Scientist: The target is a bacterial MmcQ/YjbR family DNA-binding protein: MNLKCDPAKAEILREIYPAILPGYHMNKRHWNTVILDGSIDAAEIRSMIDDSYVLVVKGLPKTKRPA

The starting minibinder is: SRRMRRAIEAQFERFLRLDGEAAEAIDEFHRLNGEEDNEAVSRLMLAIFRVGRLFLDVVEDDDYSERMFREIQRALDEAIEALERLQREVERSR

All structures and binding outcomes here are predictions rather than measurements.

What does Q73E do in the binder's third helix?

Colleague: The mutant ranks level with the start, which remains the running best. Neither glutamine nor glutamate makes a lasting contact with the target.

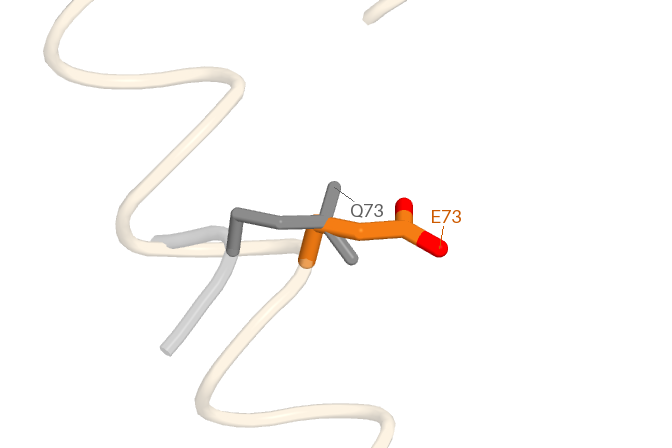
Q73E, with the old side chain gray and the new one orange; target residues, otherwise blue, are too distant to appear. The close-ups each come from a single predicted structure, whose polar contacts are dashed; the text counts only contacts that most of the models share.

Scientist: And E35K, in a binder loop?

Colleague: The ranking hardly moves. Glu35 only grazes target Met26 and Asn27, and lysine finds no steady partner, so the charge reversal probably disturbs little.

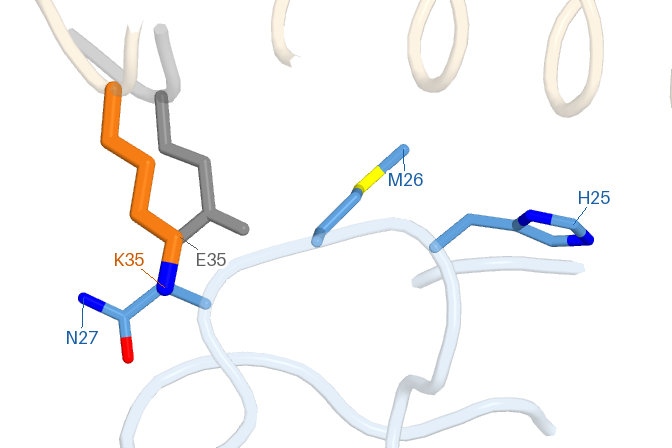
E35K beside target His25, Met26 and Asn27.

Scientist: What about A23V in the first helix with I48F in the second?

Colleague: Together they rank worse. Ala23 rests against target Tyr24, whereas valine merely brushes target Asn2. Position 48 skims target Met1 either way. Losing the tyrosine contact may explain the decline, though neither change is tested alone.

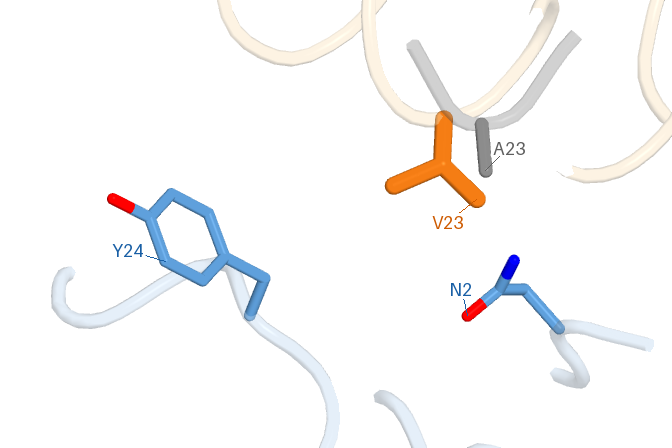
A23V with target Asn2 and Tyr24.

Scientist: How do M45L and R53Y fare, both in the second helix?

Colleague: This mutant ranks better and becomes the running best, so both changes carry forward. Leu45 keeps methionine's contact with target Trp31 and exchanges target Asn2 for the nonpolar Val56.

Binder Arg53 lies against target Ile49 and Tyr53 and forms a salt bridge with Asp50. The new tyrosine instead meets target Arg46, Ile49 and Asp50, hydrogen bonding to that aspartate's side chain and backbone. Binder Asp37 also settles against target Gly59. A ring tipped with a hydroxyl plausibly suits this partly greasy, partly polar surface, but either change could be responsible.

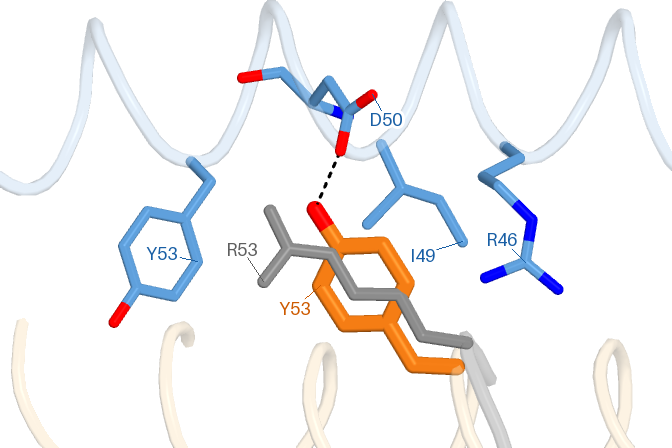
R53Y among target Arg46, Ile49, Asp50 and Tyr53.

Scientist: Along that helix, what happens with E39F and L46Q?

Colleague: They rank worse than the running best. Phe39 still touches target Leu60 and Lys64 but cannot keep glutamate's salt bridge to the lysine. Leu46 nestles among target Tyr53, Val56, Val57 and Pro66, of which polar glutamine retains only Tyr53. Either loss could matter, and new hydrogen bonds from binder Asp19 to target Asn2 apparently do not compensate.

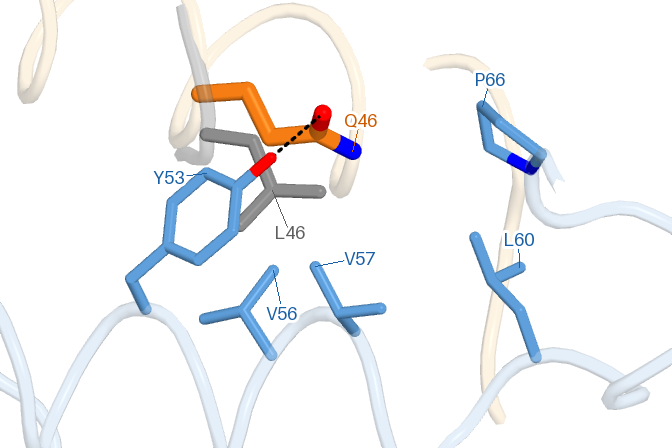
L46Q facing target Tyr53, Val56, Val57, Leu60 and Pro66.

Scientist: And D27E, in the first helix?

Colleague: It ranks about the same. Aspartate grazes target His25 and Met26, while the longer glutamate leans on His25 and hydrogen bonds to it. That added contact brings no evident benefit, and the change is dropped.

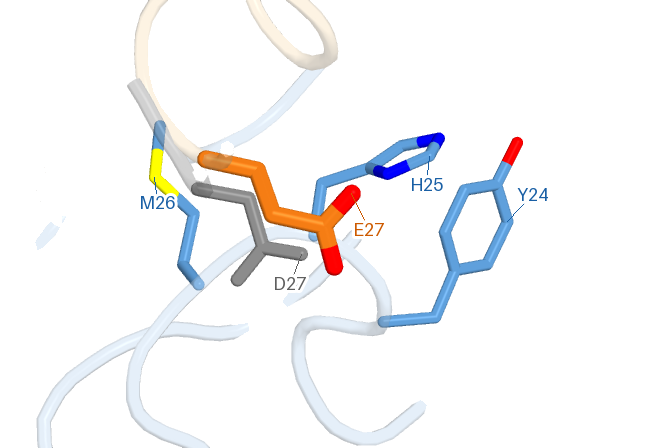
D27E near target Tyr24, His25 and Met26.

Scientist: Suppose D27S comes with F49R, in the second helix?

Colleague: That combination ranks far worse. No reliable bound arrangement emerges, so the new contacts are unknown. Asp27 is peripheral, but Phe49 sits among target Met1, Leu3, Ile49, Ser52, Tyr53 and Val56. Putting a charge into that largely hydrophobic patch is the likelier cause.

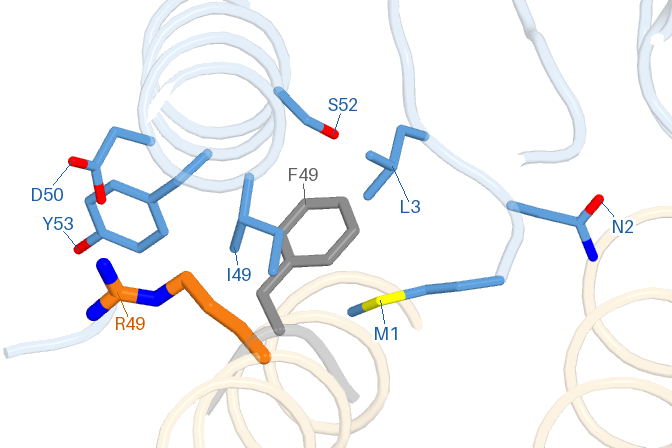
F49R with target residues including Met1, Leu3, Ile49, Ser52 and Tyr53.

Scientist: What does R43M do in the second helix?

Colleague: It leaves the ranking essentially unchanged. Arginine's hydrogen bond to the backbone of target Lys64 gives way to methionine packing against target Leu60, perhaps an even trade.

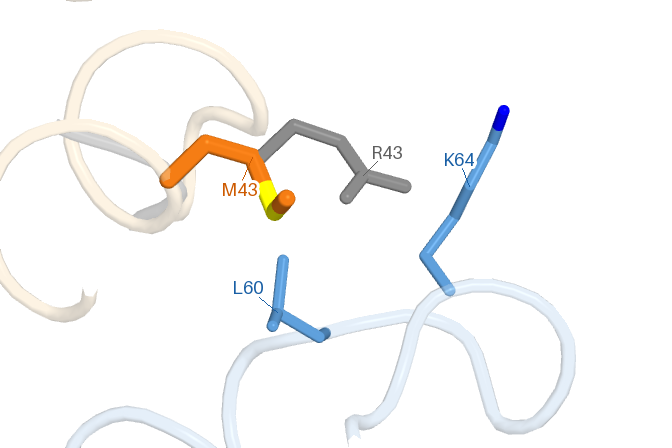
R43M beside target Leu60 and Lys64.

Scientist: How about F49S by itself?

Colleague: Serine ranks worse. Where the phenylalanine ring covers the hydrophobic patch, this small polar side chain only just reaches target Met1, Ile49 and Tyr53. Since the change stands alone, it suggests that the ring's broad packing supports predicted binding.

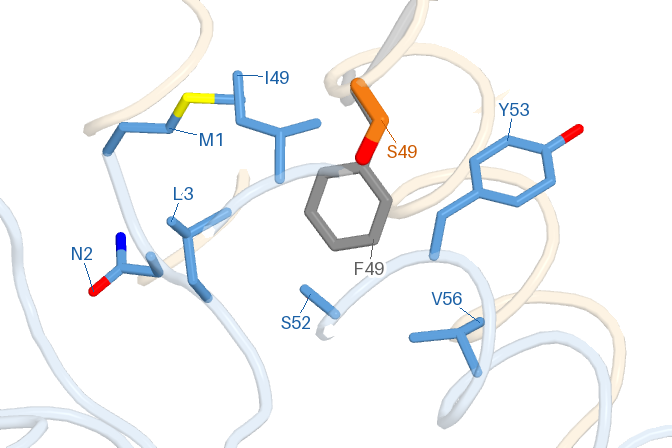
F49S amid target Met1, Leu3, Ile49, Ser52, Tyr53 and Val56.

Scientist: What if R31H, in the first helix, accompanies R43Y?

Colleague: The pair ranks alongside the running best. His31 gives up arginine's faint touch on target Met26. Tyr43 preserves the hydrogen bond to the backbone of target Lys64 and adds packing against Leu60, while binder Asp19 gains a hydrogen bond to target Asn2. The contacts do not explain why these additions bring no gain.

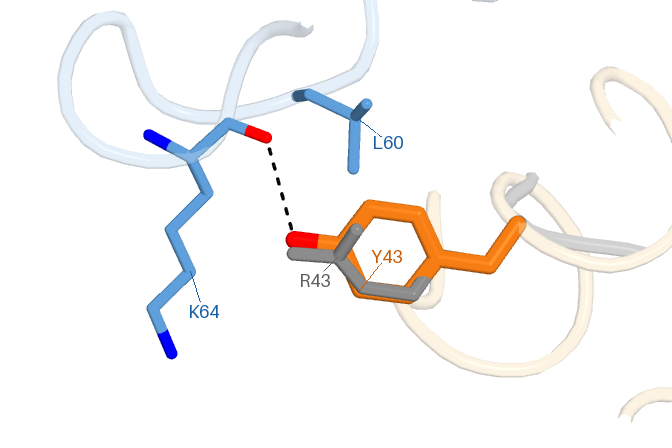
R43Y next to target Leu60 and Lys64.

Scientist: And F15V in the first helix, plus D37Y in the loop?

Colleague: This one ranks worse. The shorter valine loses Phe15's contact with target Met1, and Tyr37 lies against target Leu60 and Pro61 where aspartate meets Gly59. Elsewhere, binder Leu46 loses target Val57 and binder Phe49 loses target Met1, although binder Asp19 and Ala23 gain contacts with target Asn2 and Met26, respectively. Poorer central packing may be the cost, and either change could cause it.

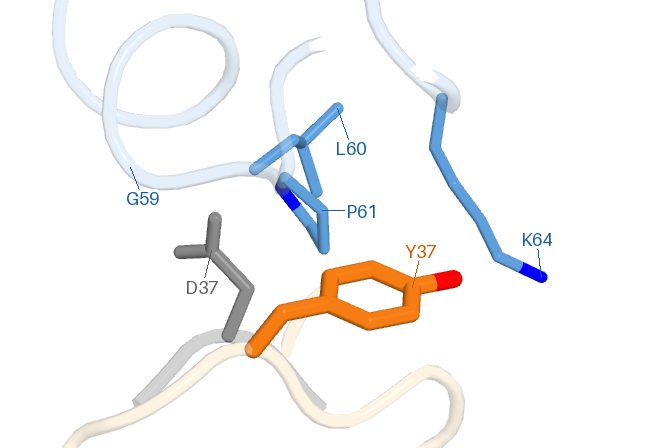
D37Y, with the old binder overlaid on the new pose, near target Gly59, Leu60, Pro61 and Lys64.

Scientist: Where does I26V, in the first helix, rank?

Colleague: Roughly level. Isoleucine touches target Tyr24 in the running best, while the smaller valine touches Met26. Binder Asp19 gains hydrogen bonds to target Asn2, and binder Glu39 trades packing against target Lys64 for a backbone hydrogen bond with Gly59. Either branched side chain seems adequate.

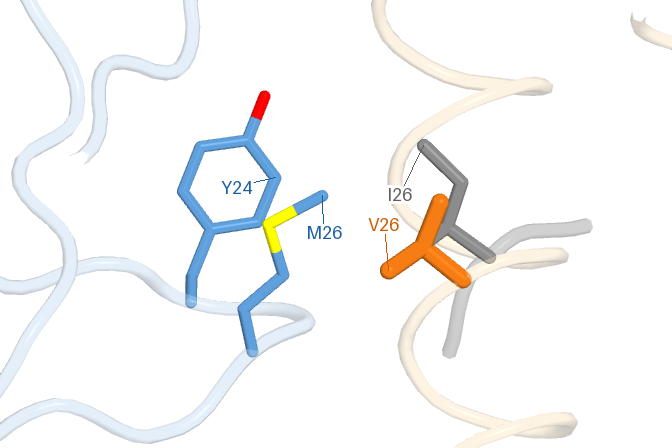
I26V with target Tyr24 and Met26.

Scientist: What comes of D27F with I48L?

Colleague: There is no real shift in rank. Phe27 rests against target His25, which aspartate only brushes, and Leu48 skims target Met1 just as isoleucine does. Again, closer contact with the histidine appears to earn little.

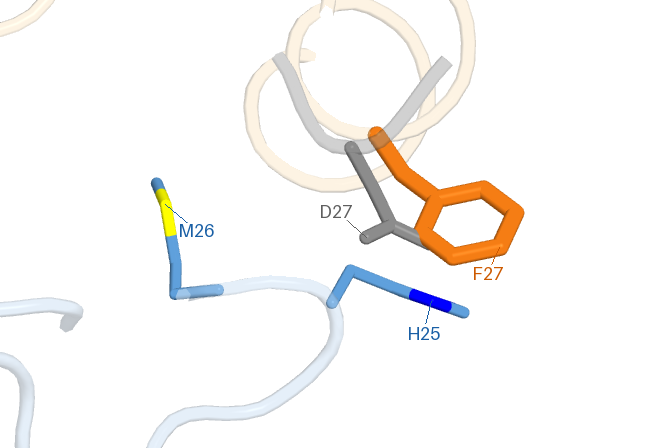
D27F beside target His25 and Met26.

Scientist: And D57S, farther along the second helix?

Colleague: The ranking holds steady. Aspartate's salt bridge with target Arg46 dwindles to a light touch from serine, and binder Tyr53 also loses its packing there. Binder Glu60 pairs with the same arginine, which may make this bridge dispensable.

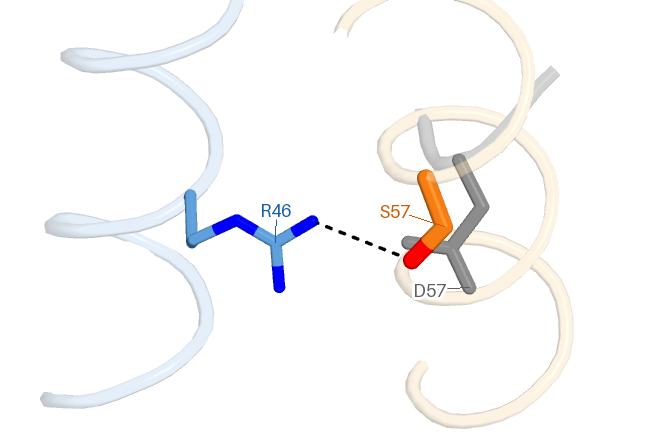
D57S opposite target Arg46.

Scientist: What about L56Y and E60M nearby?

Colleague: The mutant ranks far worse, and its placement on the target is too uncertain to describe. Leu56 fits against target Ala42, Ile45 and Arg46. Glu60 touches target Ala42, hydrogen bonds to the backbone of Ala43 and forms a salt bridge with Arg46. Tyrosine may be too bulky and methionine lacks the charge, but their effects cannot be separated.

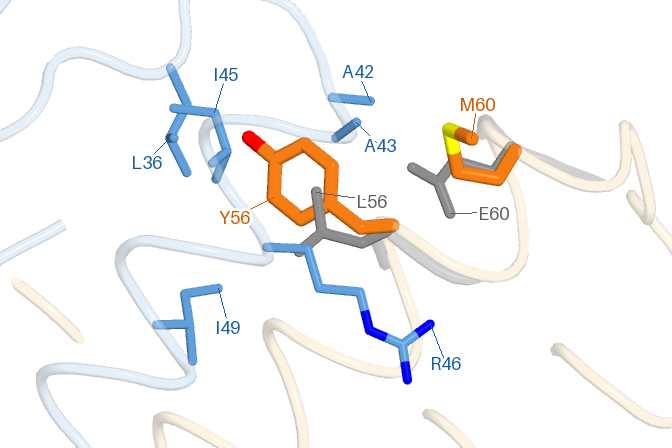
L56Y and E60M with target Leu36, Ala42, Ala43, Ile45, Arg46 and Ile49.

Scientist: How does R31F compare?

Colleague: It ranks much like the running best. Arginine scarcely reaches target Met26 and phenylalanine makes no stable contact, so this position probably contributes little.

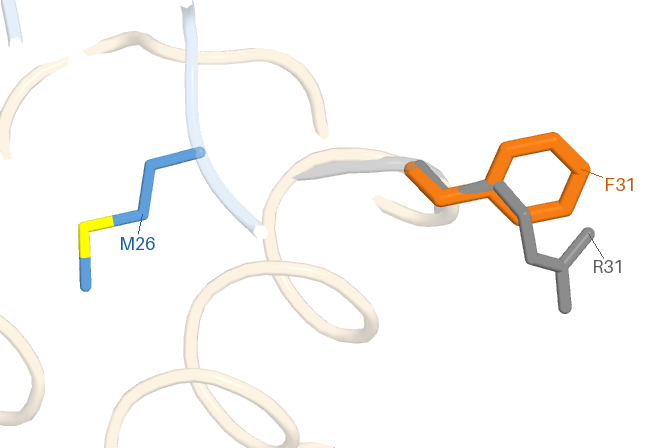
R31F near target Met26.

Scientist: And D27G?

Colleague: Glycine ranks better, giving a new running best. Aspartate grazes target His25 and Met26, and glycine only His25, so these contacts do not explain the gain. Removing the side chain might let the helix settle differently. Losing the charge alone seems insufficient, since the mutant containing Phe27 shows no improvement.

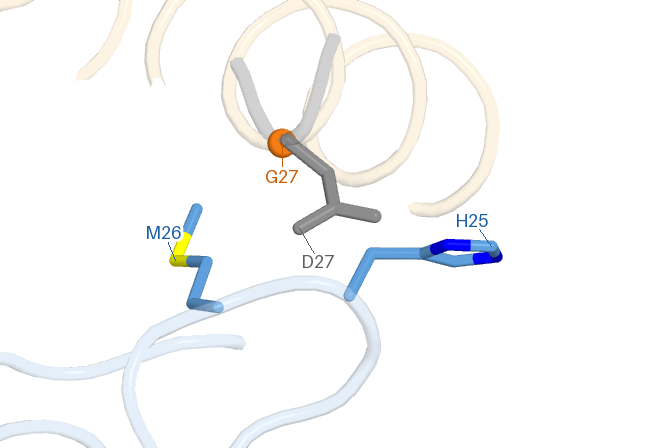
D27G alongside target His25 and Met26.

Scientist: Which design is best overall?

Colleague: The one carrying D27G, M45L and R53Y, which ranks far better than the start and has a confidently predicted interface: SRRMRRAIEAQFERFLRLDGEAAEAIGEFHRLNGEEDNEAVSRLLLAIFRVGYLFLDVVEDDDYSERMFREIQRALDEAIEALERLQREVERSR

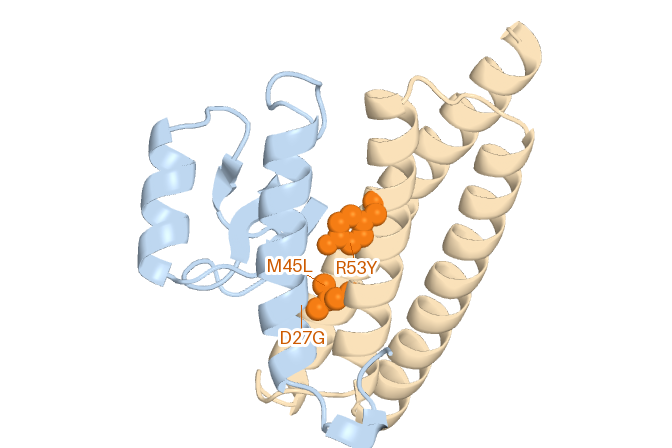
The final complex, with the target pale blue, the binder pale orange and side chains that differ from the start as orange spheres.

Scientist: So what does this target want from a binder?

Colleague: The predictions favor a hydrophobic face on the binder's second helix. An aromatic Phe49 covers the patch around target Leu3, Ile49 and Tyr53, while leucines at 45, 46 and 56 meet target Trp31, Val57 and Ile45, respectively. Binder Tyr53, favored together with Leu45, adds packing and hydrogen bonds at target Asp50. On either side, binder Glu39 and Glu60 offer negative charges to target Lys64 and Arg46.

On the first helix, the favored design has Phe15 against target Met1, a small Ala23 against target Tyr24, and glycine at 27. Of all these preferences, only Phe49 and Gly27 rest on isolated changes.

The predictions argue against polar or charged replacements at binder positions 46 and 49. With the same caution about paired changes, they discourage enlarging 23 or 56, shrinking 15, or removing the flanking glutamates. Binder positions 31, 35, 43, 57 and 73 tolerate the changes tried, and extra contacts at the rim do not by themselves improve predicted binding.